Client: The target is a restriction endonuclease fold toxin 5 domain-containing protein from Morganellaceae. Its site mixes greasy side chains with acids, hydroxyls and exposed backbone. How can a nanobody cover the former while giving the polar groups partners?

Target: MDTNFDGWKPAQCLFLEAKAKYDQFFKDGEPNDFYKNIKLKGKRSGYDSMINQARRQNLVCETLDNIPKSHWHFLEPISYEYFLTAFSMFPNITVFNTKL

Starting nanobody: QVQLQESGGGLVQAGGSLRLSCAASGSTVRGHRTTWYRQAPGKQREWVATMGKKGRLTYASSVEGRFTLSRDNAKNTVYLQMNSLKPEDTAVYYCNLLYNYRVYWGQGTQVTVSS

Predicted starting complex, target first:
Amino acid sequence: MDTNFDGWKPAQCLFLEAKAKYDQFFKDGEPNDFYKNIKLKGKRSGYDSMINQARRQNLVCETLDNIPKSHWHFLEPISYEYFLTAFSMFPNITVFNTKL
Amino acid sequence: QVQLQESGGGLVQAGGSLRLSCAASGSTVRGHRTTWYRQAPGKQREWVATMGKKGRLTYASSVEGRFTLSRDNAKNTVYLQMNSLKPEDTAVYYCNLLYNYRVYWGQGTQVTVSS
Repeated sequence: MDTNFDGWKPAQCLFLEAKAKYDQFFKDGEPNDFYKNIKLKGKRSGYDSMINQARRQNLVCETLDNIPKSHWHFLEPISYEYFLTAFSMFPNITVFNTKL
Repeated sequence: QVQLQESGGGLVQAGGSLRLSCAASGSTVRGHRTTWYRQAPGKQREWVATMGKKGRLTYASSVEGRFTLSRDNAKNTVYLQMNSLKPEDTAVYYCNLLYNYRVYWGQGTQVTVSS
């Protein structure tokens, strides 16, 4: 919140993420054991890496006064619905279910 | 078994107020992330506000300053106080709770703001 620009500041998209075929990482509405528990290079699971990526992008947006945003587009519905909630602690992340 | 029930929706004139409740059973709301979403007909579900595990409150820019989260641990309930309501706030409001990698959704409560 700063100067009065007609009371409106348009969102800027600093990050754009496109995630196809991520429903394969879910079983019964949860991350499957591999995605959640198996650590890859860099010592994080695929799930934790995804959360960390969103966390880092949100932090960048916060340091820029929450003006820029990060848009995450998921092709498949299960991963879309899951990450809509999983990223809910990151106010600068917006999650979309984007059909091609 | 974790269950959530929203309540407090209804019809209100623009400028009015409503308080939504998200009551939980089978798990506590304290110590778990609780999030409100809304969905208007024909639109994707939109994030509204989050109460983090340690009580941090965050809001979507469209509602910041008008909506306020609170929690009553004795009633195991999270509240969304909605003030200065606008017709654009008309939607079904859902709460959810994230526990142990699983998301639990309530059934939703309708909020209708007339001009």

Consultant: We can judge that edit by edit against the reference, the best design so far. All structures and outcomes here are a model's predictions, plausible but never measured. Numbering is sequential along each chain, not by an antibody scheme.

Client: Take Y101F, in CDR3. The nanobody's tyrosine rests against target P31, K36 and Y47, and its backbone hydrogen-bonds to target Y82.

Consultant: Predicted affinity decreases sharply, and no reliable pose emerges. Only the hydroxyl is removed, so it probably matters, although no specific partner for it is evident.

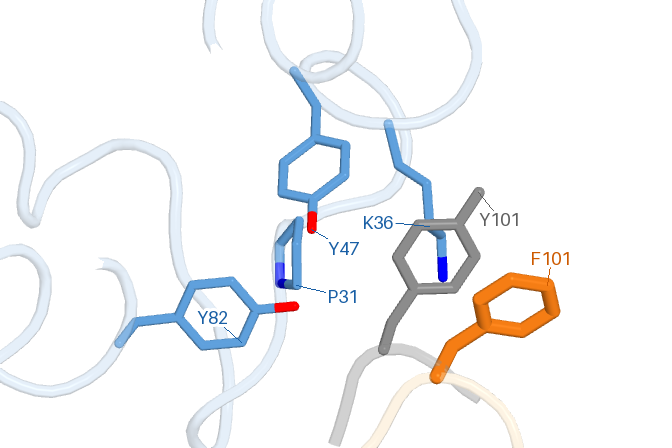
Y101F overlaid on the reference pose near target P31, K36, Y47 and Y82, with the old side chain gray, the new orange and the target blue. Each close-up shows one of several predicted models, with close polar atoms joined by dashes; the text follows the consensus of the predictions, so the two can differ.

Client: What about Y101R, replacing that same ring?

Consultant: It ranks worse. The nanobody docks differently, with arginine lying against target Y80, pairing with E81 and hydrogen-bonding to N97. These contacts apparently cannot replace the tyrosine's fit.

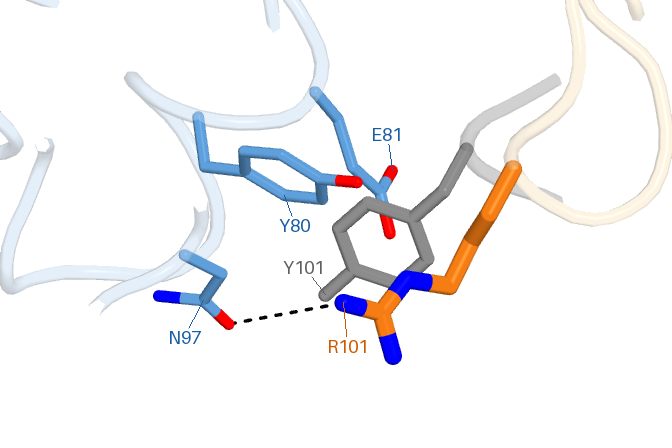
Y101R by target Y80, E81 and N97, with the reference overlaid on the new pose.

Client: And Y101E, putting an acid where the ring meets target K36?

Consultant: A large predicted loss, with no dependable pose. Glutamate could in principle pair with lysine, but probably covers the neighboring proline and tyrosine poorly.

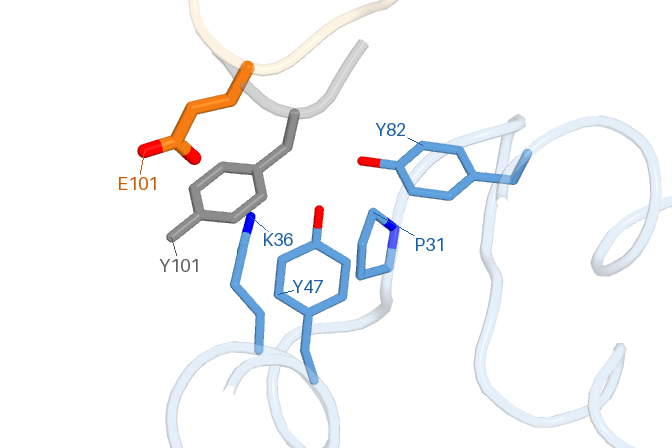
Y101E overlaid on the reference pose near target P31, K36, Y47 and Y82.

Client: In CDR2, T58 touches target P91. What does T58F do?

Consultant: It outperforms the reference in silico and is carried forward. Phenylalanine covers both M89 and P91 on the target loop, and a broad nonpolar face likely suits them. Elsewhere, nanobody R102 loses a hydrogen bond to the target's D28 backbone.

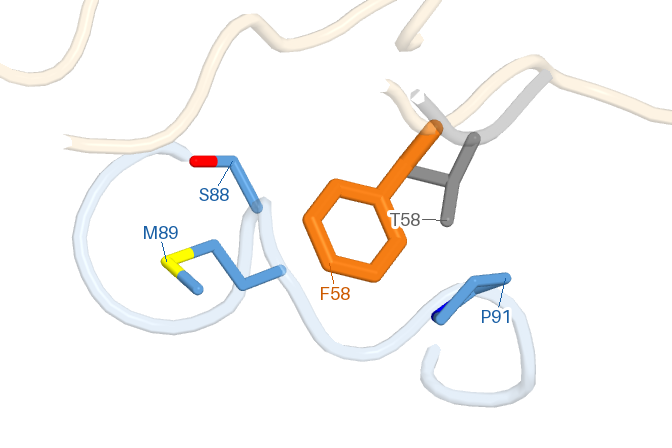
T58F beside target S88, M89 and P91.

Client: Next is T50N, also in CDR2. The threonine sits against target S88 and hydrogen-bonds to its backbone.

Consultant: That ranks far worse. Asparagine still touches and bonds to S88, but the backbone bond is gone. Nanobody R33 also loses its bond to S88, and T35 its packing there, suggesting that a bigger residue upsets a tight network.

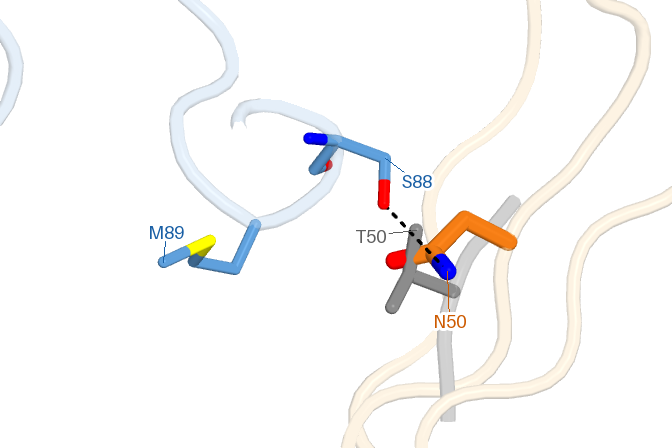
T50N beside target S88 and M89.

Client: How does F58N fare, replacing the ring over target M89 and P91?

Consultant: Predicted affinity decreases steeply. Asparagine reaches only P91, and a new salt bridge from nanobody R56 to target E62 does not compensate. Uncovering the methionine probably contributes.

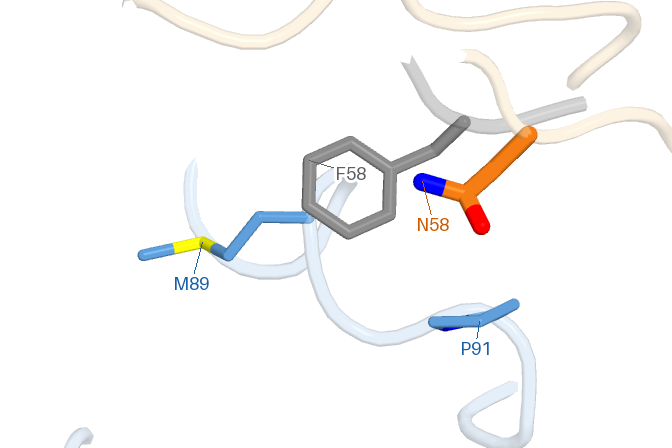
F58N beside target M89 and P91.

Client: Would Y101I serve in the tyrosine's place against target P31, K36 and Y47?

Consultant: It underperforms badly in silico, with no trustworthy pose. Isoleucine offers neither ring nor hydroxyl, so greasiness alone seems insufficient.

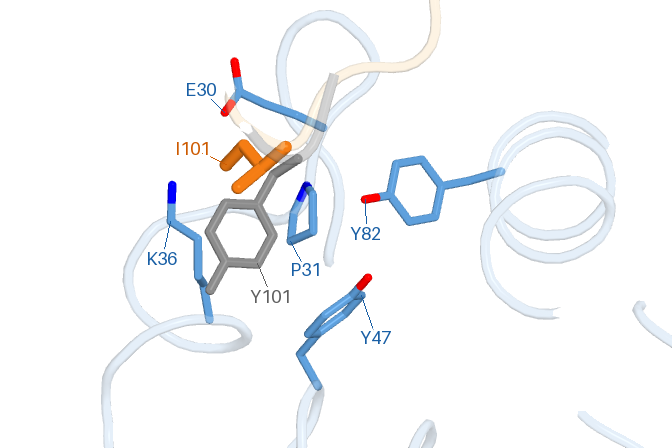
Y101I overlaid on the reference pose near target E30, P31, K36, Y47 and Y82.

Client: T50I keeps the branched shape of the threonine that bonds to target S88. What follows?

Consultant: A large predicted loss, and the docking is uncertain. Isoleucine adds bulk and removes the hydroxyl, either of which could disturb this polar spot.

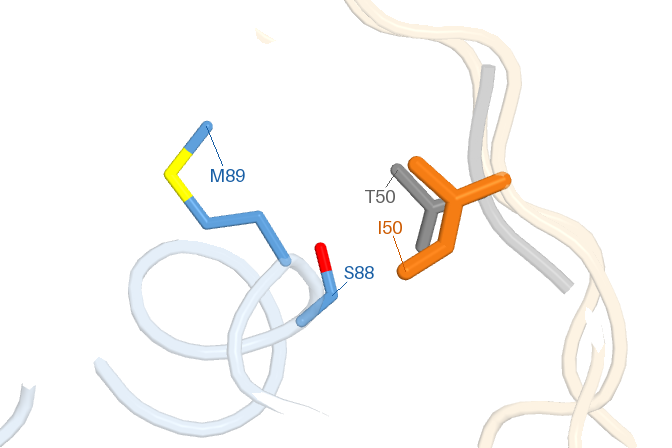
T50I beside target S88 and M89.

Client: And T50L, at that same contact with target S88?

Consultant: It too ranks far worse, with no convincing pose. Moving the branch does not help, so the position probably needs both threonine's small size and its hydroxyl.

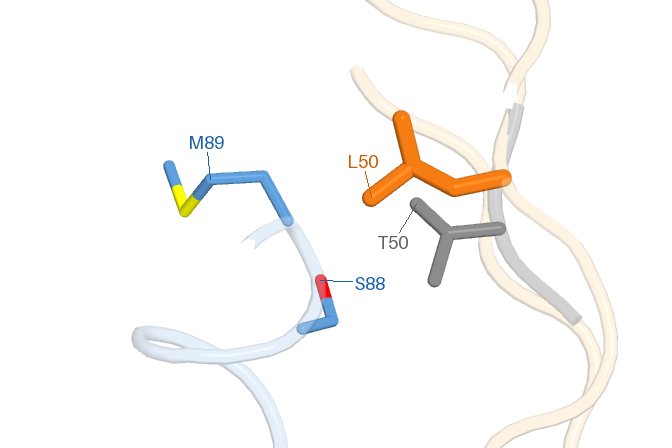
T50L beside target S88 and M89.

Client: In CDR3, R102 leans on target E30 and forms a salt bridge with it. What about R102K?

Consultant: Predicted affinity is essentially unchanged, and the reference keeps arginine. Lysine only grazes target D28 and E30, so positive charge near this acidic loop may matter more than a precise bridge.

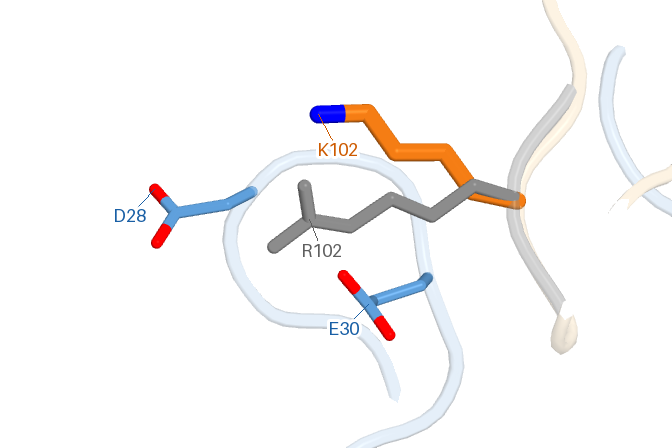
R102K beside target D28 and E30.

Client: Consider R33A, in CDR1. The arginine hydrogen-bonds to target S88 and the backbone of T85 and A86, and rests on M89.

Consultant: Predicted affinity decreases greatly. Alanine makes no lasting contact. Nanobody T50 trades its S88 backbone bond for another bond to that serine, T35 loses its packing there, and R102 regains the target's D28 backbone. Arginine's reach and multiple donors likely anchor this helix end.

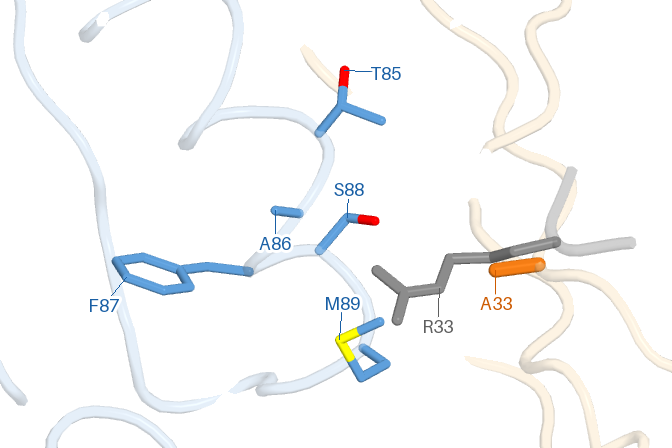
R33A beside target T85, A86, F87, S88 and M89.

Client: What of Y99R? This CDR3 tyrosine has no consistent contact with the target.

Consultant: It brings a predicted gain and joins F58 in the reference. Arginine has no consistent contact either, so contacts do not explain the result. Effects on loop shape or overall charge are only possibilities.

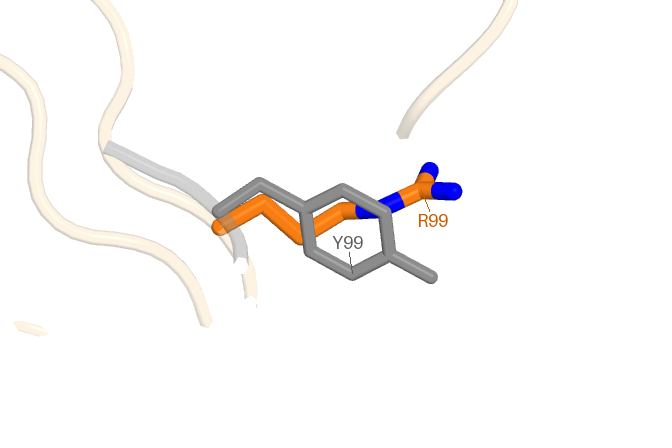
Y99R, with no target residue close enough to draw.

Client: How about R102Y, exchanging the salt bridge to target E30 for a ring?

Consultant: It ranks far worse. The pose shifts and tyrosine merely brushes target N4. Losing the charge probably loosens the hold on the acidic loop.

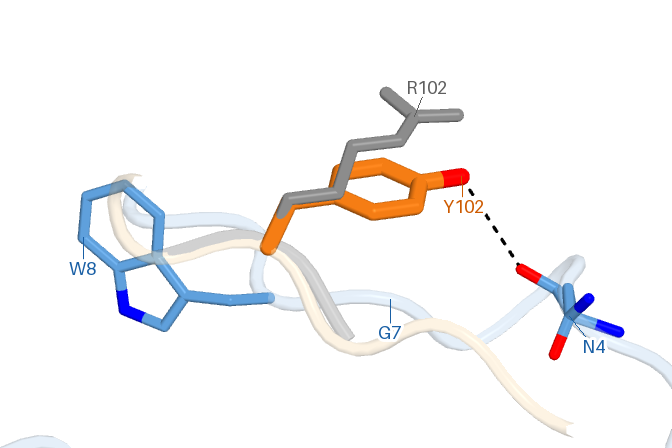
R102Y near target N4, G7 and W8, with the reference overlaid on the new pose.

Client: With R99 present, how does Y101I do? The tyrosine still meets target P31, K36, Y47 and Y82.

Consultant: Again, a large predicted loss. Isoleucine holds no stable contact, and nanobody F58 slips off target M89, suggesting that the tyrosine helps seat distant parts of the interface.

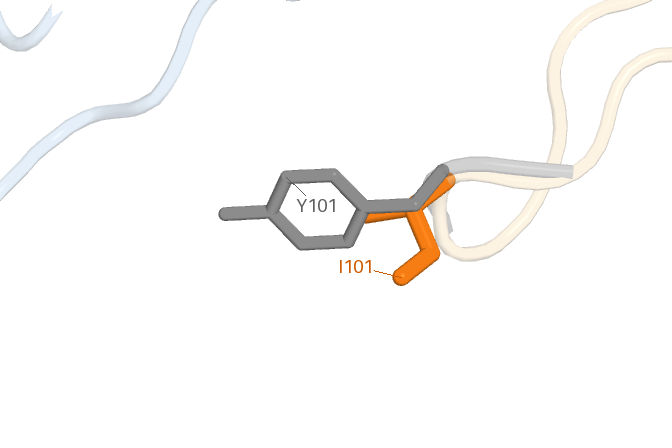
Y101I, with the reference overlaid on the new pose and no target residue close enough to draw.

Client: And F58R, swapping the ring on target M89 and P91 for a long cation?

Consultant: It underperforms by a wide margin in silico. Yet arginine touches both, bonds to the M89 backbone and pairs with target E62, while nanobody R56 also reaches M89. The contacts do not explain the loss; perhaps holding a charge against this nonpolar patch is costly.

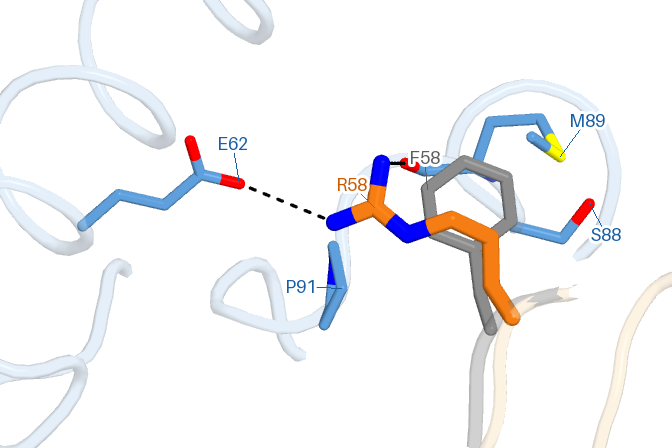
F58R beside target E62, S88, M89 and P91.

Client: What does R102F do in place of the bridge to target E30?

Consultant: Predicted affinity decreases markedly. The pose moves, and phenylalanine settles against target N4 and F5. As with tyrosine, a neutral ring seems a poor substitute for charge.

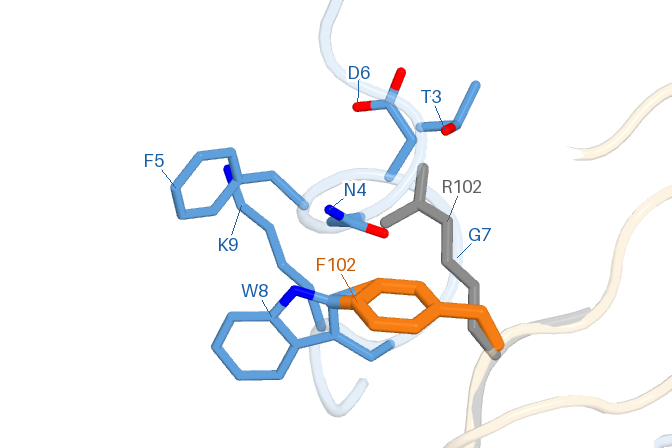
R102F near target N4, F5 and their neighbors, with the reference overlaid on the new pose.

Client: Which design comes out best?

Consultant: The one carrying T58F and Y99R. It ranks far better than the start, though confidence in its predicted interface is only moderate.

Final nanobody: QVQLQESGGGLVQAGGSLRLSCAASGSTVRGHRTTWYRQAPGKQREWVATMGKKGRLFYASSVEGRFTLSRDNAKNTVYLQMNSLKPEDTAVYYCNLLRNYRVYWGQGTQVTVSS

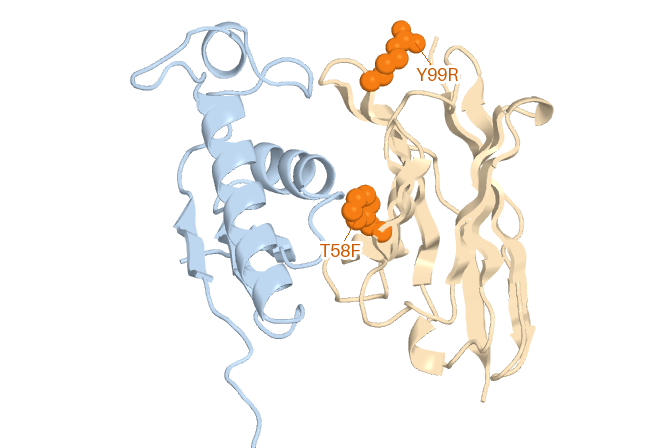
The final complex, target pale blue and nanobody pale orange, with the changed side chains as orange spheres.

Client: So what does this target want?

Consultant: The predictions favor a polar network around target T85, A86 and S88, supplied by the nanobody's long R33 and small T50. They favor a nonpolar ring at nanobody position 58 over target M89 and P91, tyrosine at 101 against P31, K36 and Y47, and arginine or lysine at 102 near E30. Arginine at 99 is favored for unclear reasons.

Nanobody T35 on target S88, Y37 on L84, R45 on E81 and W47 on P91 also contribute contacts, but no step tests them.

The predictions disfavor shortening nanobody R33, enlarging T50, replacing Y101 even with phenylalanine, and putting polar or charged side chains at 58 or neutral rings at 102. An extra salt bridge is no guarantee of a predicted gain.